Fitting a nanobody to the strand edge of a bacterial N-acetyltransferase

The site on this bacterial N-acetyltransferase domain-containing protein posed a mixed chemical problem. A strand edge offered backbone groups that need hydrogen-bond partners, while the neighboring helix presented both greasy and polar side chains. A binder had to accommodate both within one small patch.

Target sequence: MSPKTREAAEKGLPNALFTVTLYDKDRLIGMGRVIGDGGTVFQIVDIAVLKSYQGQGYGSLIMEHIMQYIKGVAVESTYVSLIADYPADKLYTKFGFIPTEPDSGGMYIKY

Starting nanobody: EVQLQASGGGLVQAGGSLRLSCAASGSGYSIIIPAWYRQSPGKERELVAKSYGVITYYADSVKGRFTISNDAAKNTVDLQMNSLKPEDTAVYYCNAILIKLSGGYVDLTLVWGQGTQVTVSS

Co-folded model of the target and the binder:
């Protein structure tokens, strides 16, 4: 998960369509978010579990709740995407996500 | 703030039974993934039982003797311990993932309870 400045977080986080957090006391140890227009395009972002908590099914738990939300709001032609950092691509394949290669690829710019 | 409180420990004769209970407090939270661990002196904490809804895990040393159960109305998880042996003597800890739903938001919280002592005499 890429770090974000306070300014960017203050602008963006209130506009998420759906958010899952996992806390251990005061420590945020996992999260996931869904952004988009609510109908035609959704993107899953910020899926992360702290390293010391990995390997315990928490990533799958977060994705389960995200997919329940998406299944409840998706309609015909809805497109759902994400950028999978290795090795997290295996997690997303379990939920039906397909690589866009070779027909397309991810592209980015970072400010 | 959400908490888990474990209770029901005590002294019992070998072959006896105890029922441990773990109660969640905190407005709007429900238990979804409960577990019980135990720790004997000088040993590492070990997982005893864990429930993932329809899937339940038990450590080999307790299979057939211990049963984890969930009471949604009371927001508690219990560990029924039957045919107790001196080897079951330990401090028992409950742990759970608790869920709170709010439109557009799911708050999952990993919580540990305080330990409760179980002592099984021969």
């Amino acid at each position: 998960m890429s770090p974000k400045t306070r300014e960017a977080a203050e602008k963006g986080l209130p506009n998420a369509l759906f958010t899952v957090t996992l806390y251990d006391k005061d420590r945020l140890i996992g999260m996931g978010r869904v952004i988009g227009d609510g109908g035609t395009v959704f993107q899953i972002v910020d899926i992360a579990v702290l390293k010391s908590y990995q390997g315990q099914g928490y990533g799958s738990l977060i994705m389960e709740h995200i997919m329940q939300y998406i299944k409840g709001v998706a309609v015909e032609s809805t497109y759902v995407s994400l950028i999978a950092d290795y090795p997290a691509d295996k997690l997303y394949t379990k939920f039906g996500f397909i690589p866009t290669e070779p027909d397309s690829g991810g592209m980015y710019i970072k400010y | 703030e959400v908490q888990l409180q474990a209770s029901g420990g005590g002294l019992v004769q070998a072959g006896g039974s105890l029922r441990l209970s773990c109660a969640a407090s905190g407005s709007g939270y429900s238990i979804i993934i409960p577990a019980w661990y135990r720790q004997s002196p000088g040993k590492e904490r070990e997982l005893v039982a864990k429930s993932y809804g329809v899937i339940t895990y038990y450590a080999d040393s307790v299979k057939g003797r211990f049963t984890i159960s969930n009471d949604a109305a009371k927001n508690t998880v219990d560990l029924q311990m039957n045919s107790l042996k001196p080897e079951d003597t330990a401090v028992y800890y409950c742990n759970a993932i608790l869920i709170k739903l709010s439109g557009g938001y799911v708050d999952l919280t990993l919580v540990w309870g305080q330990g409760t002592q179980v002592t099984v005499s021969s």

Numbering runs sequentially along each chain, with no antibody scheme. All structures and outcomes here were computed, and none was measured.

In the starting model, the binder's CDR3 lay along the target strand. Binder G104, V106, L108 and L110 made backbone hydrogen bonds to target T19, T21 and Y23, and binder I33 (CDR1) and I97 (CDR3) leaned on L61 of the target helix. Each variant was compared with the template, meaning the best design up to that point. All mutations were in the binder.

With L108Q and T109S in place, the target was predicted to be engaged far worse than by the template. L108 had sat between strand and helix against target V20, L22, L61 and H65, and T109 had rested on target Y23. The variant had no reliable pose. A polar amide in that largely greasy recess was a plausible cause, though the mutations were not separated here.

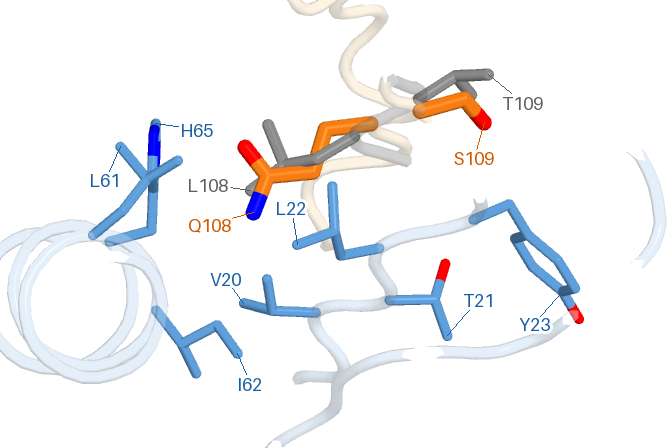
L108Q and T109S laid onto the earlier pose near target V20, L22, Y23, L61 and H65, with old side chains gray, new ones orange and target residues blue. Only one of the repeated predictions is pictured each time, with dashes for its possible hydrogen bonds; a bond that most other predictions lack is treated as absent in the text.

Variant V106F showed a large loss in predicted affinity. The CDR3 valine had fitted against target F18, V20 and H65 while its backbone paired with T19 and T21. With phenylalanine, the model could not place the binder confidently. The paired backbone probably left too little room for a ring.

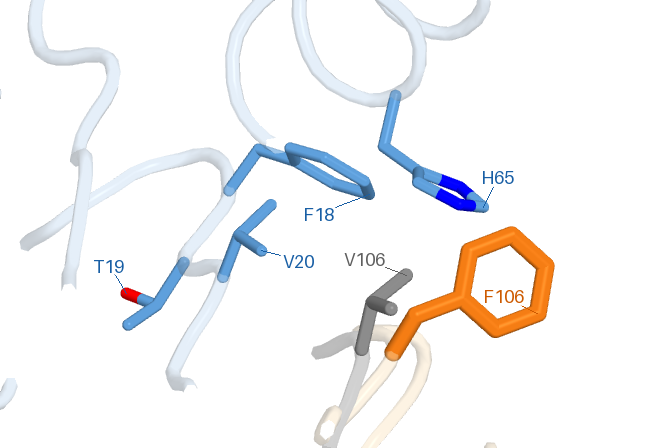
V106F laid onto the earlier pose, beside target F18, T19, V20 and H65.

Y105T with L108S was expected to impair binding severely. Binder Y105 had covered target T19 and T21 and hydrogen-bonded to T21. No dependable pose emerged. Serine would leave the recess at 108 mostly empty, but the lost tyrosine could also have contributed.

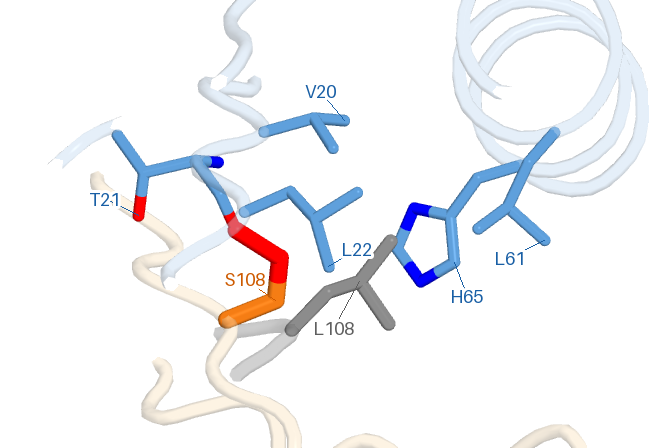
L108S with target V20, T21, L22, L61 and H65.

Predicted binding strength for the V54D variant was higher than for the template. Neither valine nor aspartate at this CDR2 position held a steady contact with the target, although nearby binder Y52 now settled against target E64. The effect was presumably indirect, perhaps through the shape of the loop. V54D was carried forward.

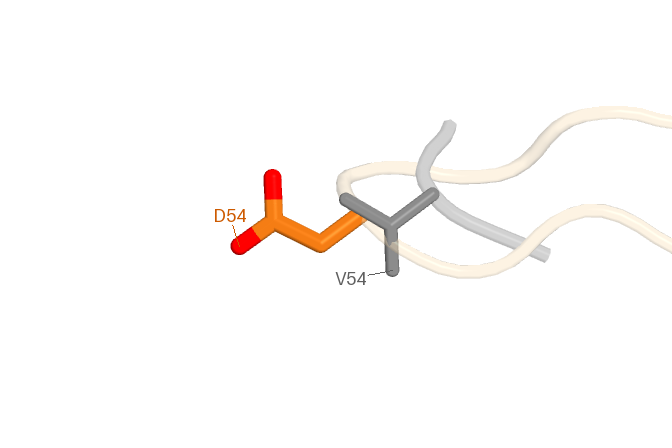
V54D, with no target residue close enough to be drawn.

With I32H in place, the modelled engagement was far worse than the template's. The CDR1 isoleucine had only grazed target H65, and histidine made no lasting contact. Binder I33 picked up target G57 and Y58, and binder K50 bonded to target Q56, while binder Y52 and Y105 lost their packing on target E64 and T21. This suggested that the binder had shifted, though the contacts did not show why.

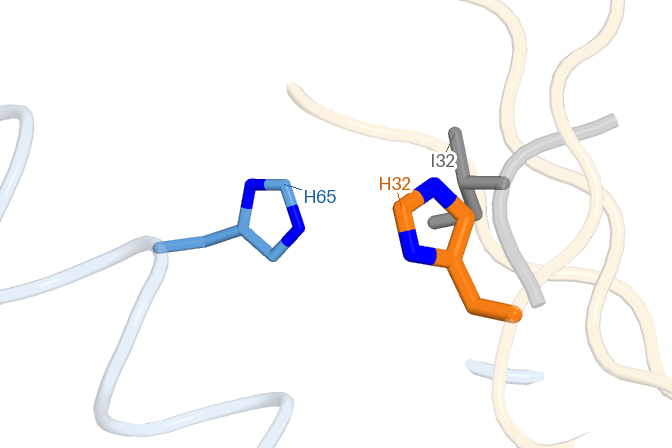
I32H beside target H65.

Variant L110N gave a loss in computed affinity. The asparagine kept this CDR3 position's backbone bond to target Y23 and added hydrogen bonds to target D24 and K25, while binder Y105 stopped packing on target T21. Extra hydrogen bonds need not pay, since polar groups must shed water to form them, and that may have been the problem here.

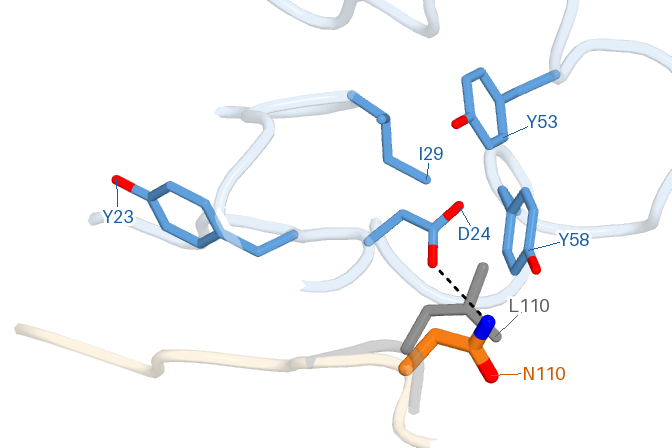
L110N among target Y23, D24, I29, Y53 and Y58.

L108Q alone was predicted to impair binding badly. Leucine's packing on target V20, L22, L61 and H65 gave way to a complex with no settled pose. This mutation was therefore enough for a large loss without T109S, consistent with the cost of burying an amide among hydrocarbon side chains.

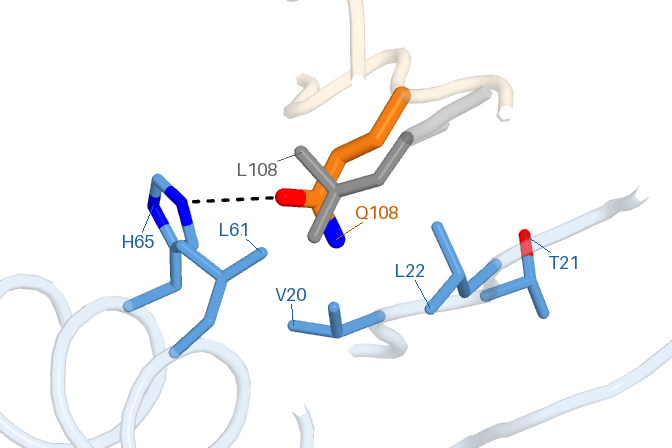
L108Q facing target V20, T21, L22, L61 and H65.

Binding strength for the I33D, L108F variant seemed far lower than for the template in the prediction. F108 kept leucine's partners and backbone bonds, but D33 and binder I97 both lost target L61, and binder Y52 left target E64. New contacts from binder D107 and L110 did not compensate. Either the charge beside L61 or the bulkier ring could have pushed the binder off the helix.

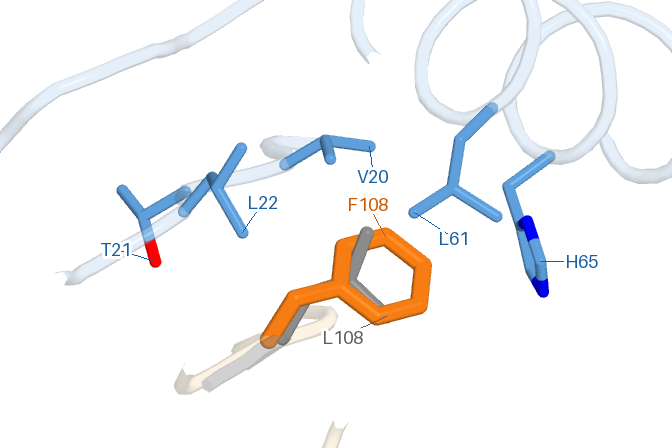
L108F against target V20, T21, L22, L61 and H65.

With I99V and L108I in place, the target was engaged far worse in the model. Binder I99, in CDR3, had only brushed target H65, whereas L108 had filled the recess. No convincing pose was found. Isoleucine is as greasy as leucine but branches closer to the backbone, so shape may have mattered at 108, though I99V could not be cleared.

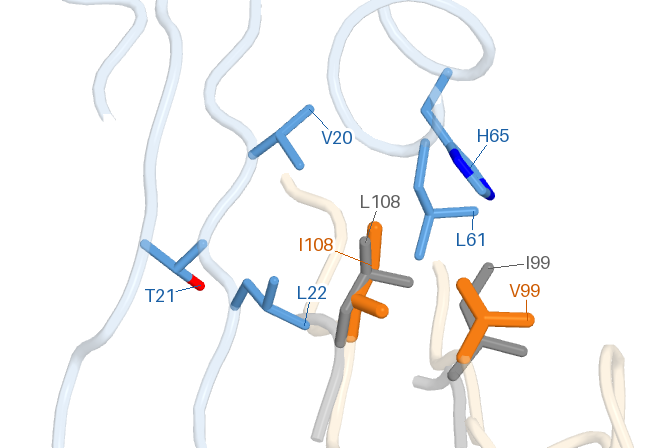
L108I and I99V, shown with target V20, T21, L22, L61 and H65.

Variant I33N came out with a loss in predicted affinity. Isoleucine had packed against target L61, which asparagine hardly reached. Binder Y52 and V106 lost their packing on target E64 and H65, while binder L110 gained target L22 and Y58. As with aspartate, a polar residue at 33 appeared to be a poor partner for the helix's leucine.

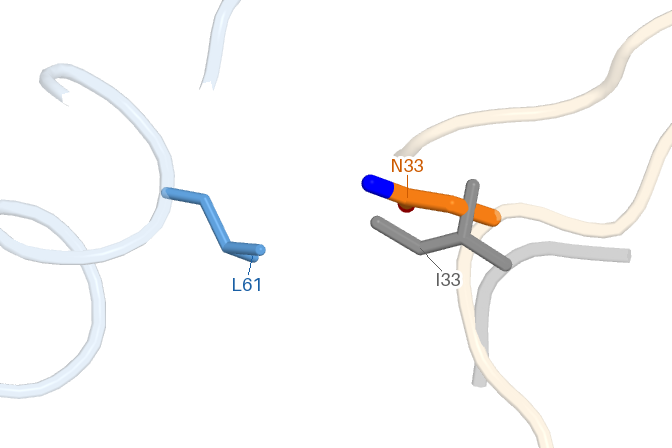
I33N next to target L61.

Y52N with L110A probably impaired binding greatly, going by the prediction. Binder Y52 had lain on target L61 and E64 and hydrogen-bonded to E64, and L110 had paired with the backbone of target Y23. The pose became uncertain. Asparagine probably lacked tyrosine's reach, but the shortened side chain at 110 was an equal suspect.

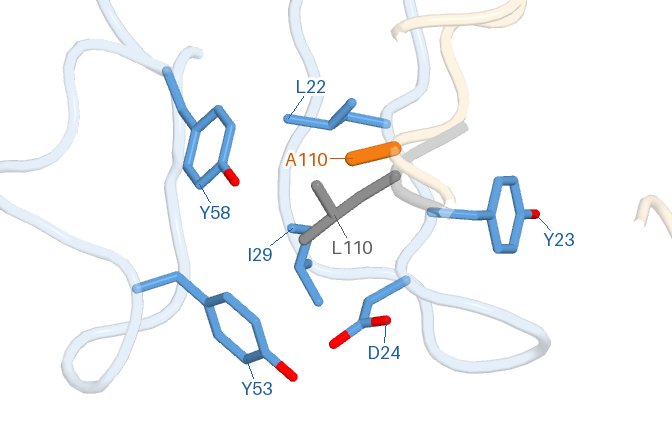
L110A near target L22, Y23, D24, I29, Y53 and Y58.

Computed binding strength for the Y52K, V106Y variant was far below the template's, and no trustworthy pose remained. Lysine might in principle pair with target E64, but it removed the ring that had lain on the helix. Tyrosine at 106 likely repeated the crowding inferred for phenylalanine, which alone could account for the result.

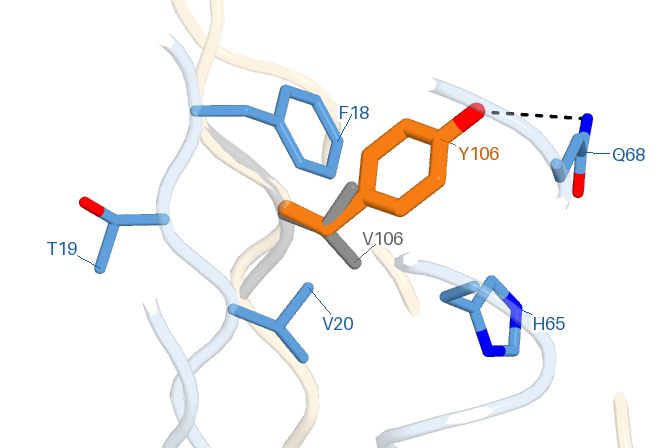
V106Y with target F18, T19, V20, H65 and Q68.

With V106A and D107I in place, the target was predicted to be engaged better than by the template. Alanine kept target F18 and the backbone bonds but gave up V20 and H65. Next along CDR3, I107 packed on target Y23, which aspartate had scarcely met. Binder I99 and L110 gained target H65 and Y58, and binder Y105 let go of target T21. A hydrocarbon against the Y23 ring made chemical sense, but neither mutation could take sole credit. Both entered the template.

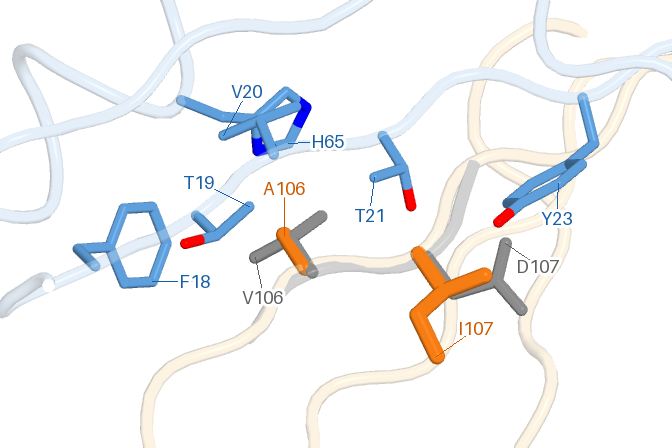
V106A and D107I along target F18, T19, V20, T21, Y23 and H65.

Variant L101R, T109K showed a gain in modelled affinity. Leucine at 101 in CDR3 had made no steady contact, whereas arginine lay against target F18 and Q68 and hydrogen-bonded to target H65. K109 packed on target Y23, which threonine had by now only skimmed. Binder Y105 and L110 lost target T19 and Y58. Both new side chains could offer a long hydrocarbon stem while leaving their charge near water, which may explain the joint gain. Both were kept.

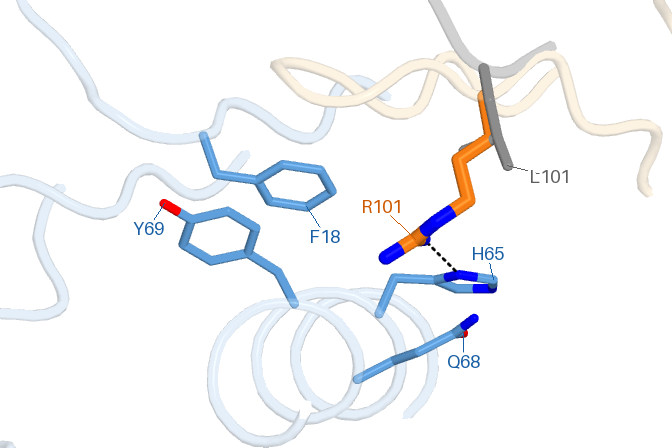
L101R among target F18, H65, Q68 and Y69.

I32H with A106V made little difference to predicted binding. H32 now packed on and hydrogen-bonded to target H65, and valine regained target V20 and H65. Meanwhile binder I99 lost H65, and binder R101 lost both F18 and its bond to H65. Several side chains seemed to be competing for one target histidine. The earlier penalty for I32H evidently depended on its surroundings. The template stayed unchanged.

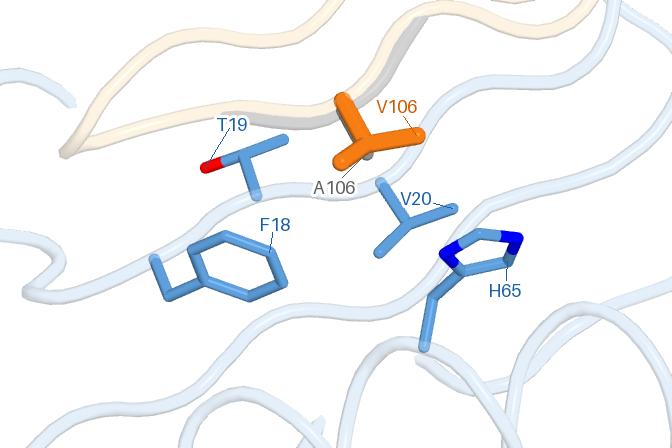
A106V beside target F18, T19, V20 and H65.

Expected binding strength for the L108W, L110A variant was far lower than for the template. Both leucines had paired with the target strand, and the model now found no reliable placement. Tryptophan was probably too big for the recess, although L110A again confounded the reading.

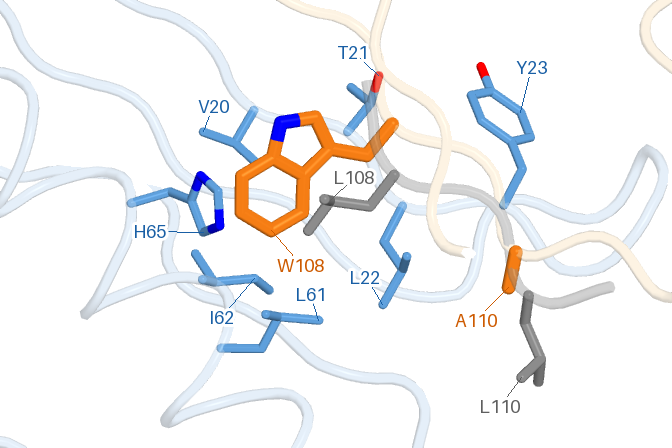
L108W and L110A, shown with target V20, L22, Y23, L61, I62 and H65.

With Y105E in place, the target was engaged about as well as by the template, according to the model. Tyrosine by then made only glancing contact with target F18 and T19, and glutamate did the same. Binder Y52 lost its packing on target E64 at no evident cost. Position 105 appeared exposed enough to accept a charge, but the mutation was not kept.

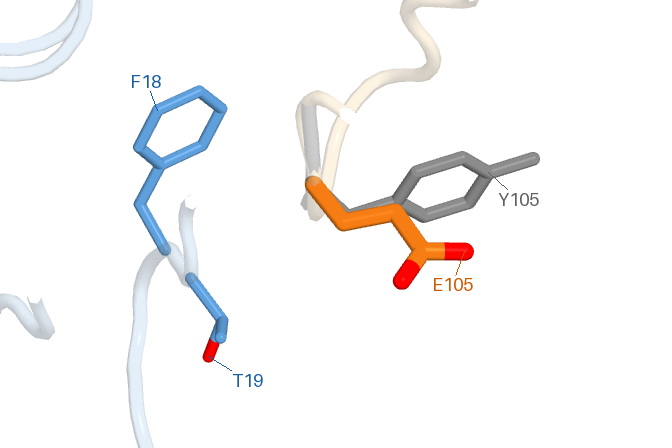
Y105E near target F18 and T19.

Variant Y52N, L108H gave a large loss in predicted affinity. N52 lost tyrosine's hold on target E64. H108 kept the backbone pairing and added hydrogen bonds to target T21 and H65, but no longer packed on target V20. Binder R101 traded its packing on target F18 and Q68 for a bond to Q68. Polar contacts seemed a poor exchange for close packing, though the blame could not be divided.

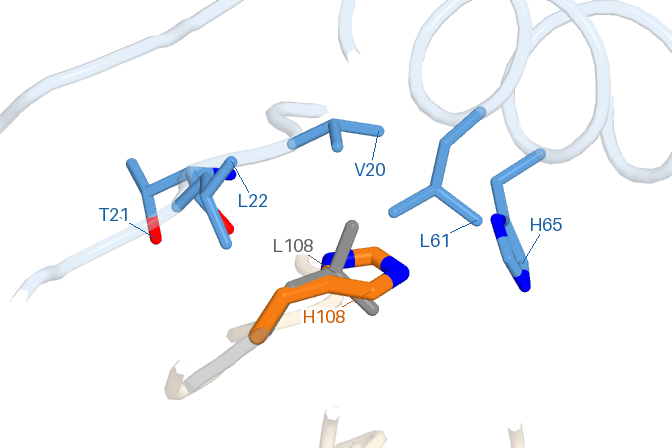
L108H against target V20, T21, L22, L61 and H65.

G104F with Y105K probably made no real difference to computed binding. F104 kept glycine's backbone bond to target T19 without adding packing, and K105 stayed at the fringe of target F18 and T19. This end of the CDR3 strand seemed to contribute mainly through its backbone. Neither mutation was kept.

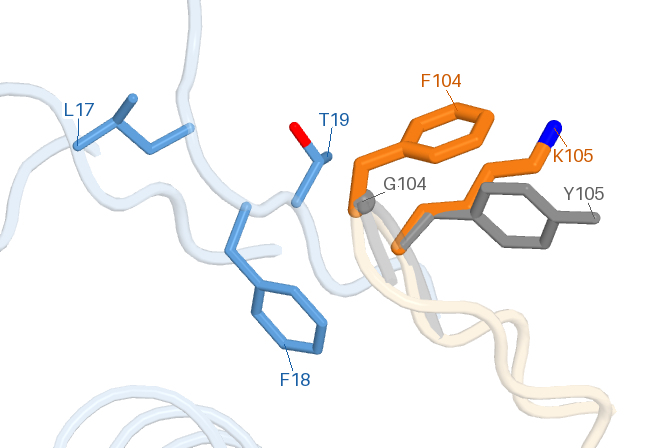
G104F and Y105K alongside target L17, F18 and T19.

The best design overall carried V54D, L101R, V106A, D107I and T109K. It was predicted to bind far better than the starting nanobody, with a confidently modelled interface.

Final nanobody: EVQLQASGGGLVQAGGSLRLSCAASGSGYSIIIPAWYRQSPGKERELVAKSYGDITYYADSVKGRFTISNDAAKNTVDLQMNSLKPEDTAVYYCNAILIKRSGGYAILKLVWGQGTQVTVSS

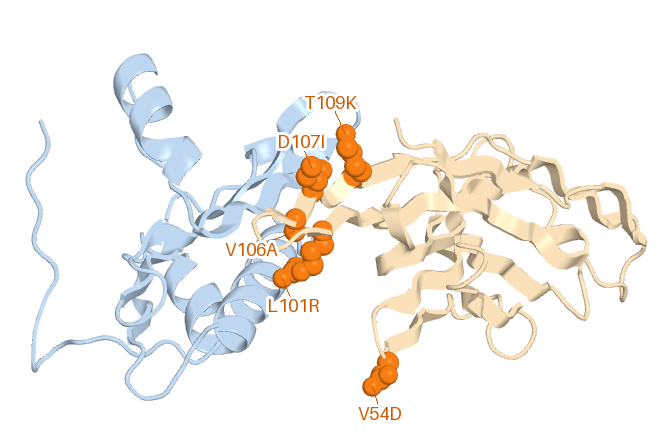
The whole final complex, with the target pale blue, the binder pale orange and the side chains that differ from the start as orange spheres.

The predictions favored a CDR3 whose backbone at 104, 106, 108 and 110 paired with target T19, T21 and Y23. Leucine at 108 was central, filling the recess between target V20, L22, L61 and H65. Every variant that replaced it fared far worse, although only glutamine was tested alone. Position 106 suited alanine or valine, and 110 did better as leucine than as asparagine.

On the helix side, the models favored isoleucine at 33 against target L61, supported by binder I97, with binder I99 on target H65 and binder Y52 on target E64. Gains came with aspartate at 54, away from the contact surface, and with paired changes that put isoleucine at 107 and lysine at 109 over target Y23 and arginine at 101 across target F18, H65 and Q68. Positions 104 and 105 were tolerant in the late template. The predictions argued against rings at 106, polar residues at 33 or 108, and giving up hydrophobic packing for extra hydrogen bonds.